# Nanobody substitutions at a helix and strand site on cob(III)alamin/cob(II)alamin reductase

A histidine on a β-strand is the most distinctive residue of this site on the Enterobacteriaceae cob(III)alamin/cob(II)alamin reductase. Beside the strand lies a helical stretch rich in alanine and proline. All structures and binding effects described here are predictions from computer-generated interfaces, not measurements.

Target sequence: MDTVLVNAAECEPMLKVDQQLMAQQADRLIRGLGYAMTATGAREGIIALKAKYAPAIAALTPRLPEWARLHILPDVYPAGDEVLTIWLATGRRVPPAALPVSVGVVVNNVQTVLNIARAVEQAIR

Starting nanobody (VHH): QVQLQESGGGSVQAGGSLRLSCVASGSTSNIYLMDWYRQAPGKQRELVAGIFRNGETMYGDFVKGRFTISRDNAKNTVYLQMDSLKPEDTAVYYCAAALERRGYITKPYWGHGTQVTVSS

Here is the predicted structure of the unmutated complex.
Amino acid sequence: MDTVLVNAAECEPMLKVDQQLMAQQADRLIRGLGYAMTATGAREGIIALKAKYAPAIAALTPRLPEWARLHILPDVYPAGDEVLTIWLATGRRVPPAALPVSVGVVVNNVQTVLNIARAVEQAIR
Amino acid sequence: QVQLQESGGGSVQAGGSLRLSCVASGSTSNIYLMDWYRQAPGKQRELVAGIFRNGETMYGDFVKGRFTISRDNAKNTVYLQMDSLKPEDTAVYYCAAALERRGYITKPYWGHGTQVTVSS
């Protein structure tokens, strides 16, 4: 794997929860992304989110390490379309009936990445 | 490449006002977000205020309407008007600028900081 992608552009009912989590737990999200990259051998992490998520963008940006970046999706693009999100964020096109790993991308949602951080940090206590 | 120069810090009595400025130079057309952060000794850095390219603003909870962020695009300058200052506002205030290129935002550029001291 060369990229871990956090898909933070999920469908509307879940959108407010993920925005709040990203803003409130930005440090944990960045740490969880780093753990996921280590586990997969990825060289970069991308957090894809919509421009309208101002509090989340503001919370994440100052915490970005050298190996991570945000990808700002247009507000009008369909939320939660994983193949479209991967294409927009990386330029890679997942073939029909294939998985993101076929193009070197591991995709996680916000809550999964936060849980990775919690699990890893509890295990090293 | 962006360079940030803060100014306007200093000492003031409680209840007073200060206006901080942050002048951006270099490749400023790609700036997506400019923020003010502060850090007091022994404390974590915290968001004071931010202004997005589209003009949307945001503030840290502790601001409670006492501070106002604004921008002069002609001068590539962001201002922080700080009113009703309290001793708890004593900190180093940092300007930060996040650039956007082809939809990506990476690690922001930071200024060197300006000291604000509020005496009781």

Numbering runs sequentially along each chain, without an antibody scheme. In the starting model, the binder's CDR3 follows the target strand around His71, while CDR1, CDR2 and the framework residues Tyr37 and Trp110 meet the helical stretch. Each design modifies the template, meaning the best design so far. Substitutions always refer to the binder.

## 1. Position 32

Lysine in place of Tyr32 is predicted to underperform the template, here the starting nanobody, by a wide margin. This CDR1 tyrosine packs against target Ile57, whereas the variant cannot be placed on the target with confidence. A flexible, charged side chain is probably a poor partner for isoleucine.

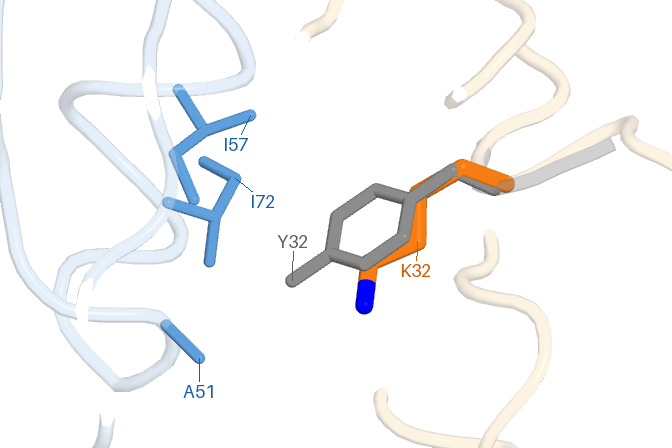
Lysine in place of Tyr32 near target Ala51, Ile57 and Ile72, with the old side chain gray, the new one orange and target residues blue, as in all close-ups. Only one of the repeated predictions is pictured each time, with dashes for its possible hydrogen bonds; a bond that most other predictions lack is treated as absent in the text.

## 2. Positions 32 and 104

Relative to the template, tryptophan in place of Tyr32 and threonine in place of Tyr104 make the predicted interaction much weaker. In CDR3, Tyr104 lies against target Ile46, Arg69 and His71 and hydrogen-bonds to the backbone of Ala89. Threonine may be too short to span that surface, or tryptophan too bulky beside target Ile57. No reliable complex emerges, and the effects cannot be separated.

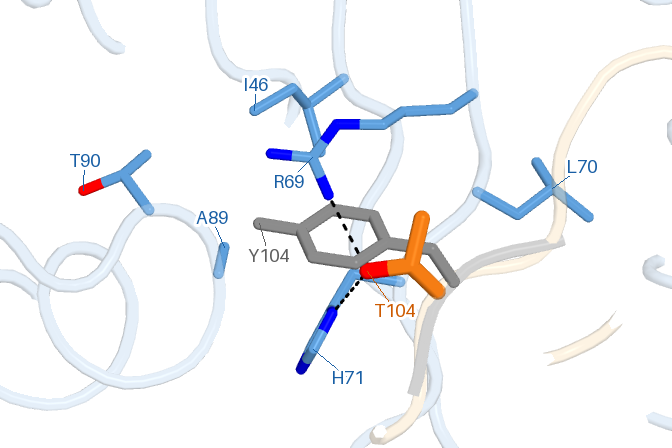
Threonine in place of Tyr104, with target Ile46, Arg69, His71 and Ala89.

## 3. Position 58

For phenylalanine in place of Met58, predicted binding is lower. The CDR2 methionine rests on target Ala58, and the variant's placement is uncertain. Both side chains are nonpolar, so the difficulty may be fitting a broad, rigid ring against the helix.

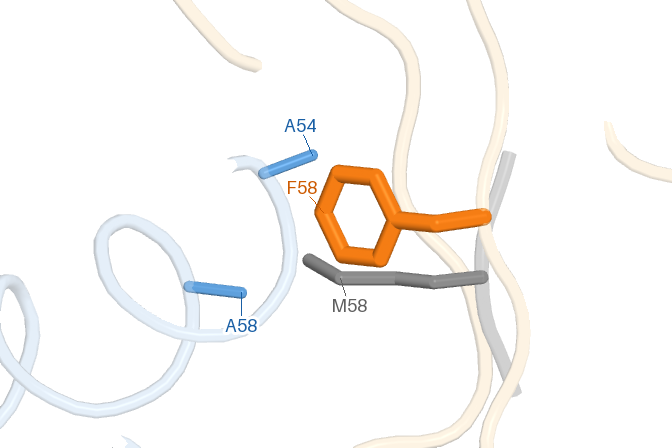
Phenylalanine in place of Met58, with target Ala54 and Ala58.

## 4. Positions 33 and 103

Valine in place of Leu33, combined with isoleucine in place of Gly103, is predicted to fall far behind the template. Leu33 in CDR1 packs on target Ala58, and the Gly103 backbone in CDR3 hydrogen-bonds to target His71 and Ile72. The variant has no dependable binding mode. Valine has less reach and isoleucine could disturb the backbone pairing, but this design cannot apportion the loss.

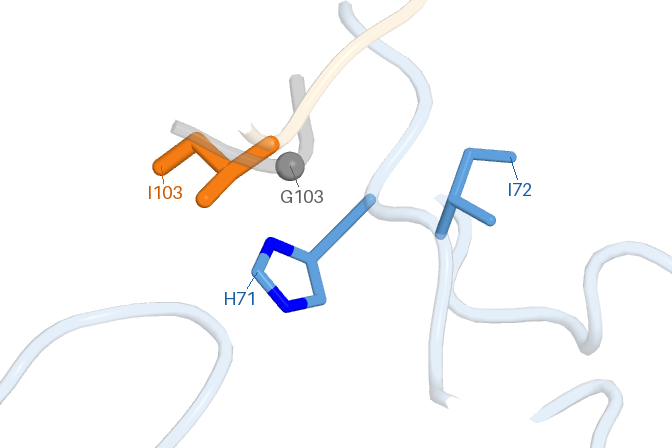
Isoleucine in place of Gly103, with target His71 and Ile72.

## 5. Position 52

Compared with the template, leucine in place of Phe52 greatly weakens the modelled interaction. The CDR2 ring covers target Ala54 and Ile57, and no convincing arrangement is found without it. Leucine is also hydrophobic, which suggests that the ring's size and flatness matter.

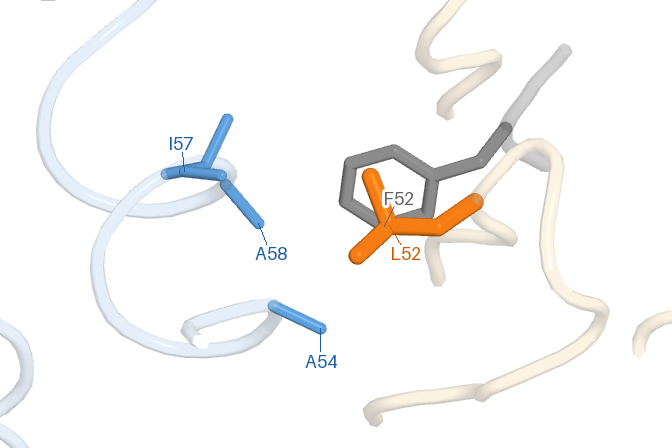
Leucine in place of Phe52, with target Ala54, Ile57 and Ala58.

## 6. Position 56

With tyrosine in place of Glu56, expected binding is much lower. This CDR2 glutamate only grazes target Ala54, yet the variant yields no trustworthy complex. So marginal a contact does not explain the loss.

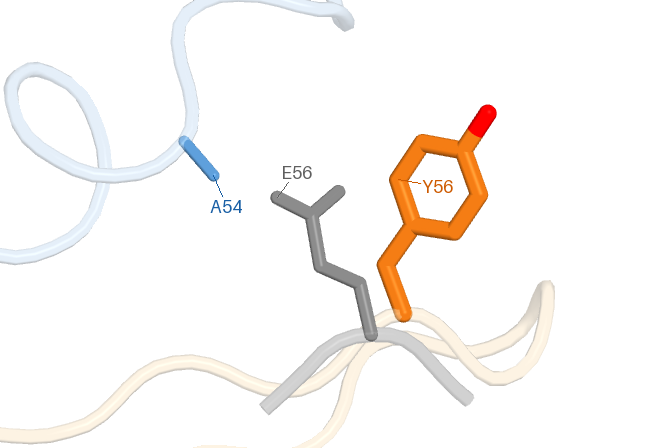
Tyrosine in place of Glu56, with target Ala54.

## 7. Positions 32 and 105

Aspartate in place of Tyr32, together with threonine in place of Ile105, is predicted to do far worse than the template. In CDR3, Ile105 forms a backbone hydrogen bond with target Leu70 and packs against Leu70 and Ile72, while Tyr32 meets target Ile57. Both substitutions bring polar groups to hydrocarbon surfaces, so either could account for the variant's lack of a settled position.

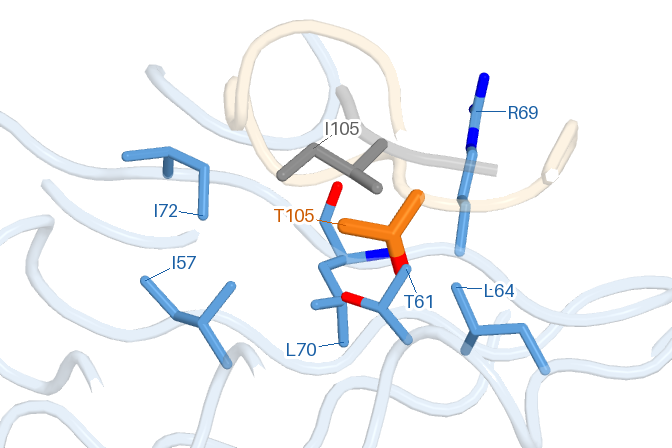
Threonine in place of Ile105, overlaid on the template's pose, with target Ile57, Leu70 and Ile72.

## 8. Positions 32 and 104

Relative to the template, phenylalanine in place of Tyr32 and glutamate in place of Tyr104 make the computed interaction much weaker. Phenylalanine retains a ring of the kind that meets target Ile57. Glutamate could in principle pair with target Arg69, but gives up the aromatic packing on Ile46, Arg69 and His71. It is the more drastic change, although neither is isolated and the new contacts remain unresolved.

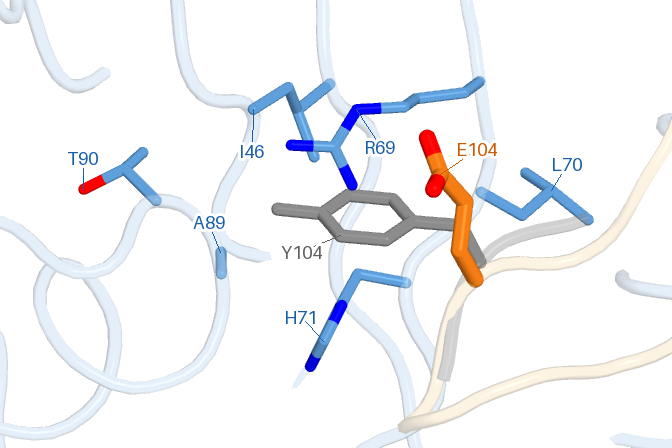
Glutamate in place of Tyr104, with target Ile46, Arg69, His71 and Ala89.

## 9. Position 58

For leucine in place of Met58, predicted binding is higher. Leucine keeps the contact with target Ala58 and adds packing on Ala54. A compact, branched side chain appears to fit these alanines better than either methionine or phenylalanine. This design becomes the template.

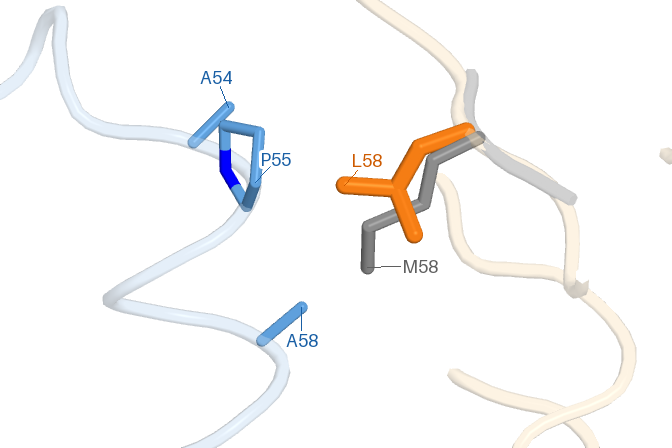
Leucine in place of Met58, with target Ala54, Pro55 and Ala58.

## 10. Position 103

Histidine in place of Gly103 is predicted to underperform the new template severely. The glycine pairs backbone to backbone with target Ile72, whereas the variant's docking is unreliable. A side chain here may crowd the strand or disfavor a loop conformation open to glycine.

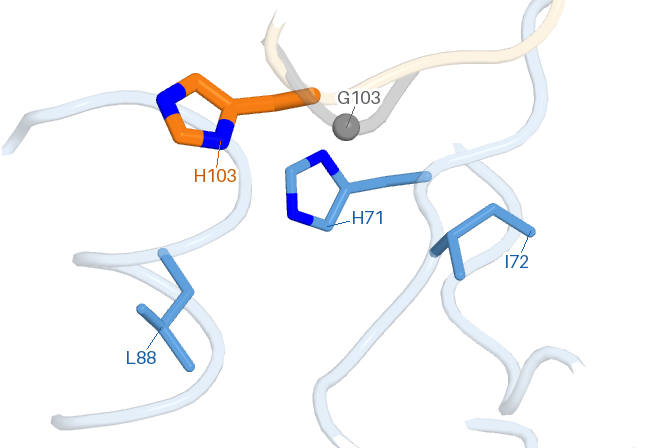
Histidine in place of Gly103, with target His71, Ile72 and Leu88.

## 11. Position 58

Against the template, lysine in place of Leu58 makes the predicted interaction far weaker. Leucine's packing on target Ala54 and Ala58 gives way to an ill-defined complex. Alanine side chains cannot compensate a charge, which plausibly explains why lysine suits this patch poorly.

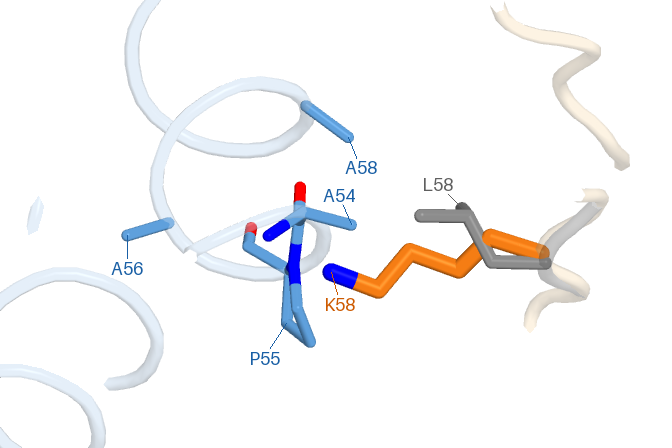
Lysine in place of Leu58, overlaid on the template's pose, with target Ala54, Pro55 and Ala58.

## 12. Position 104

For phenylalanine in place of Tyr104, modelled binding is higher. In the current template, tyrosine packs on target Arg69 and His71 but lacks the hydrogen bond to Ala89 seen at the start. Phenylalanine keeps that packing and also meets Ile46 and Ala89. Removing the hydroxyl probably lets the ring settle closer to these nonpolar residues. The template now carries Leu58 and Phe104.

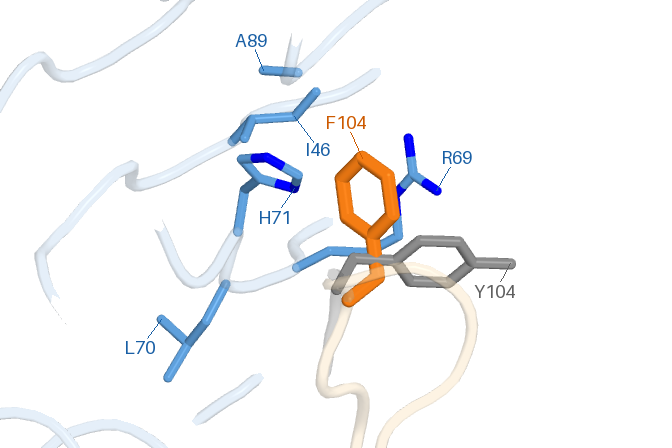
Phenylalanine in place of Tyr104, with target Ile46, Arg69, His71 and Ala89.

## 13. Positions 58 and 102

Lysine in place of Leu58, paired with glutamine in place of Arg102, is predicted to trail the template by a wide margin. Leu58 sits on target Ala54 and Ala58, while Arg102 in CDR3 only brushes target His71. The variant gives no credible complex. Lysine alone caused a large predicted loss in design 11, so it may suffice here, and the effect of glutamine is unknown.

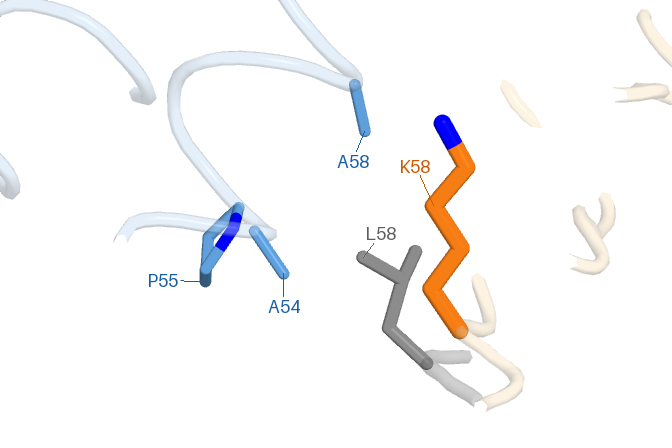
Lysine in place of Leu58, with target Ala54, Pro55 and Ala58.

## 14. Positions 57 and 106

Relative to the template, isoleucine in place of Thr57 and glycine in place of Thr106 make the predicted interaction stronger. Binder position 57, in CDR2, has no persistent target contact before or after. In CDR3, threonine's packing on target Arg69 is exchanged for glancing glycine contacts with Leu64, Ala68 and Arg69. Meanwhile, binder Leu58 gains packing on target Pro55. A subtle repositioning of the loops is possible, but the contacts do not clearly explain the gain, and neither substitution can be credited alone. Both enter the template.

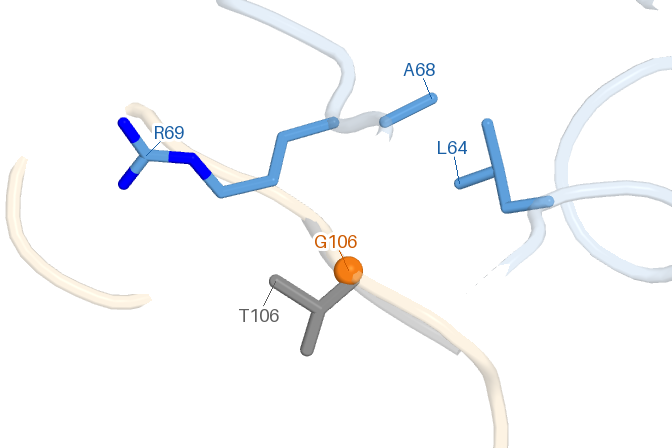
Glycine in place of Thr106, with target Leu64, Ala68 and Arg69.

## 15. Position 103

For isoleucine in place of Gly103, predicted binding is much lower. The glycine backbone hydrogen-bonds to target His71 and Ile72, and the variant cannot be positioned reliably. Unlike design 4, this isolates the substitution. Isoleucine and histidine both fare badly despite different chemistry, suggesting that the position needs glycine's small size or backbone freedom.

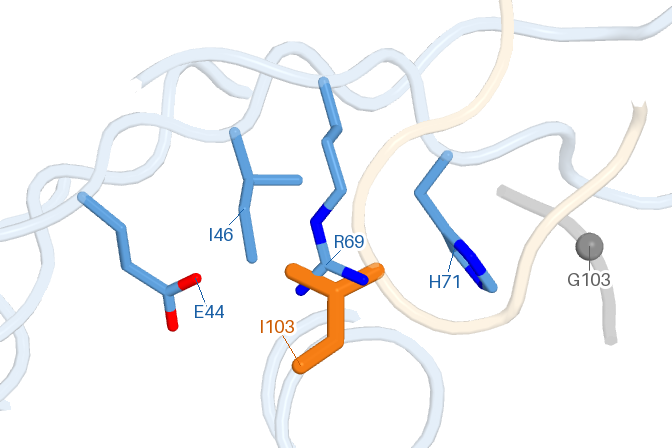
Isoleucine in place of Gly103, overlaid on the template's pose, with target Ile46, Arg69 and His71.

## The resulting nanobody

Design 14 is the best overall, carrying Ile57, Leu58, Phe104 and Gly106. It is predicted to bind far better than the starting nanobody, with moderate confidence in the modelled interface.

Final sequence: QVQLQESGGGSVQAGGSLRLSCVASGSTSNIYLMDWYRQAPGKQRELVAGIFRNGEILYGDFVKGRFTISRDNAKNTVYLQMDSLKPEDTAVYYCAAALERRGFIGKPYWGHGTQVTVSS

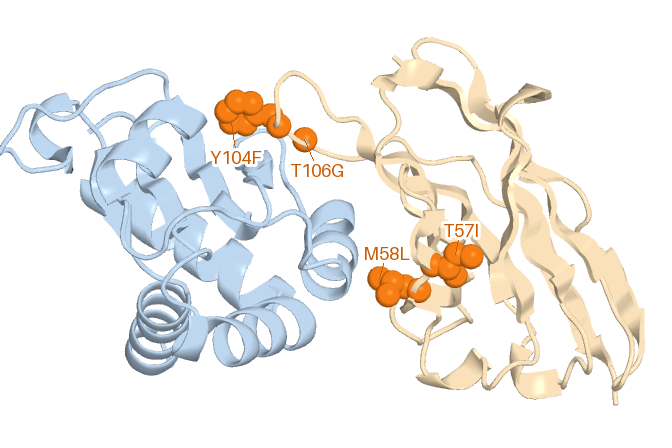
The final complex, with the target pale blue, the binder pale orange and side chains that differ from the start as orange spheres.

## What the predictions favor

Along the target strand, the predictions favor backbone pairing supported by nonpolar packing. Binder Gly103 hydrogen-bonds to target His71 and Ile72, while binder Ile105 pairs with Leu70 and packs on Ile72. Between them, position 104 does best with phenylalanine spread across target Ile46, Arg69, His71 and Ala89. Binder Ile57 and Gly106 are supported only as a pair.

On the helical stretch, the favored binder residues are Tyr32 against target Ile57, Phe52 over Ala54 and Ile57, and Leu58 against Ala54 and Pro55. The final model also retains binder Leu33 and Tyr37 at target Ala58, binder Tyr37, Pro108 and Trp110 around target Pro62, and a salt bridge from binder Lys107 to target Glu66. None of these latter residues is tested alone.

The predictions argue against lysine at binder positions 32 and 58, phenylalanine at 58, leucine at 52, tyrosine at 56, and histidine or isoleucine at 103. Overall, they favor closely fitted nonpolar side chains and an unobstructed CDR3 backbone.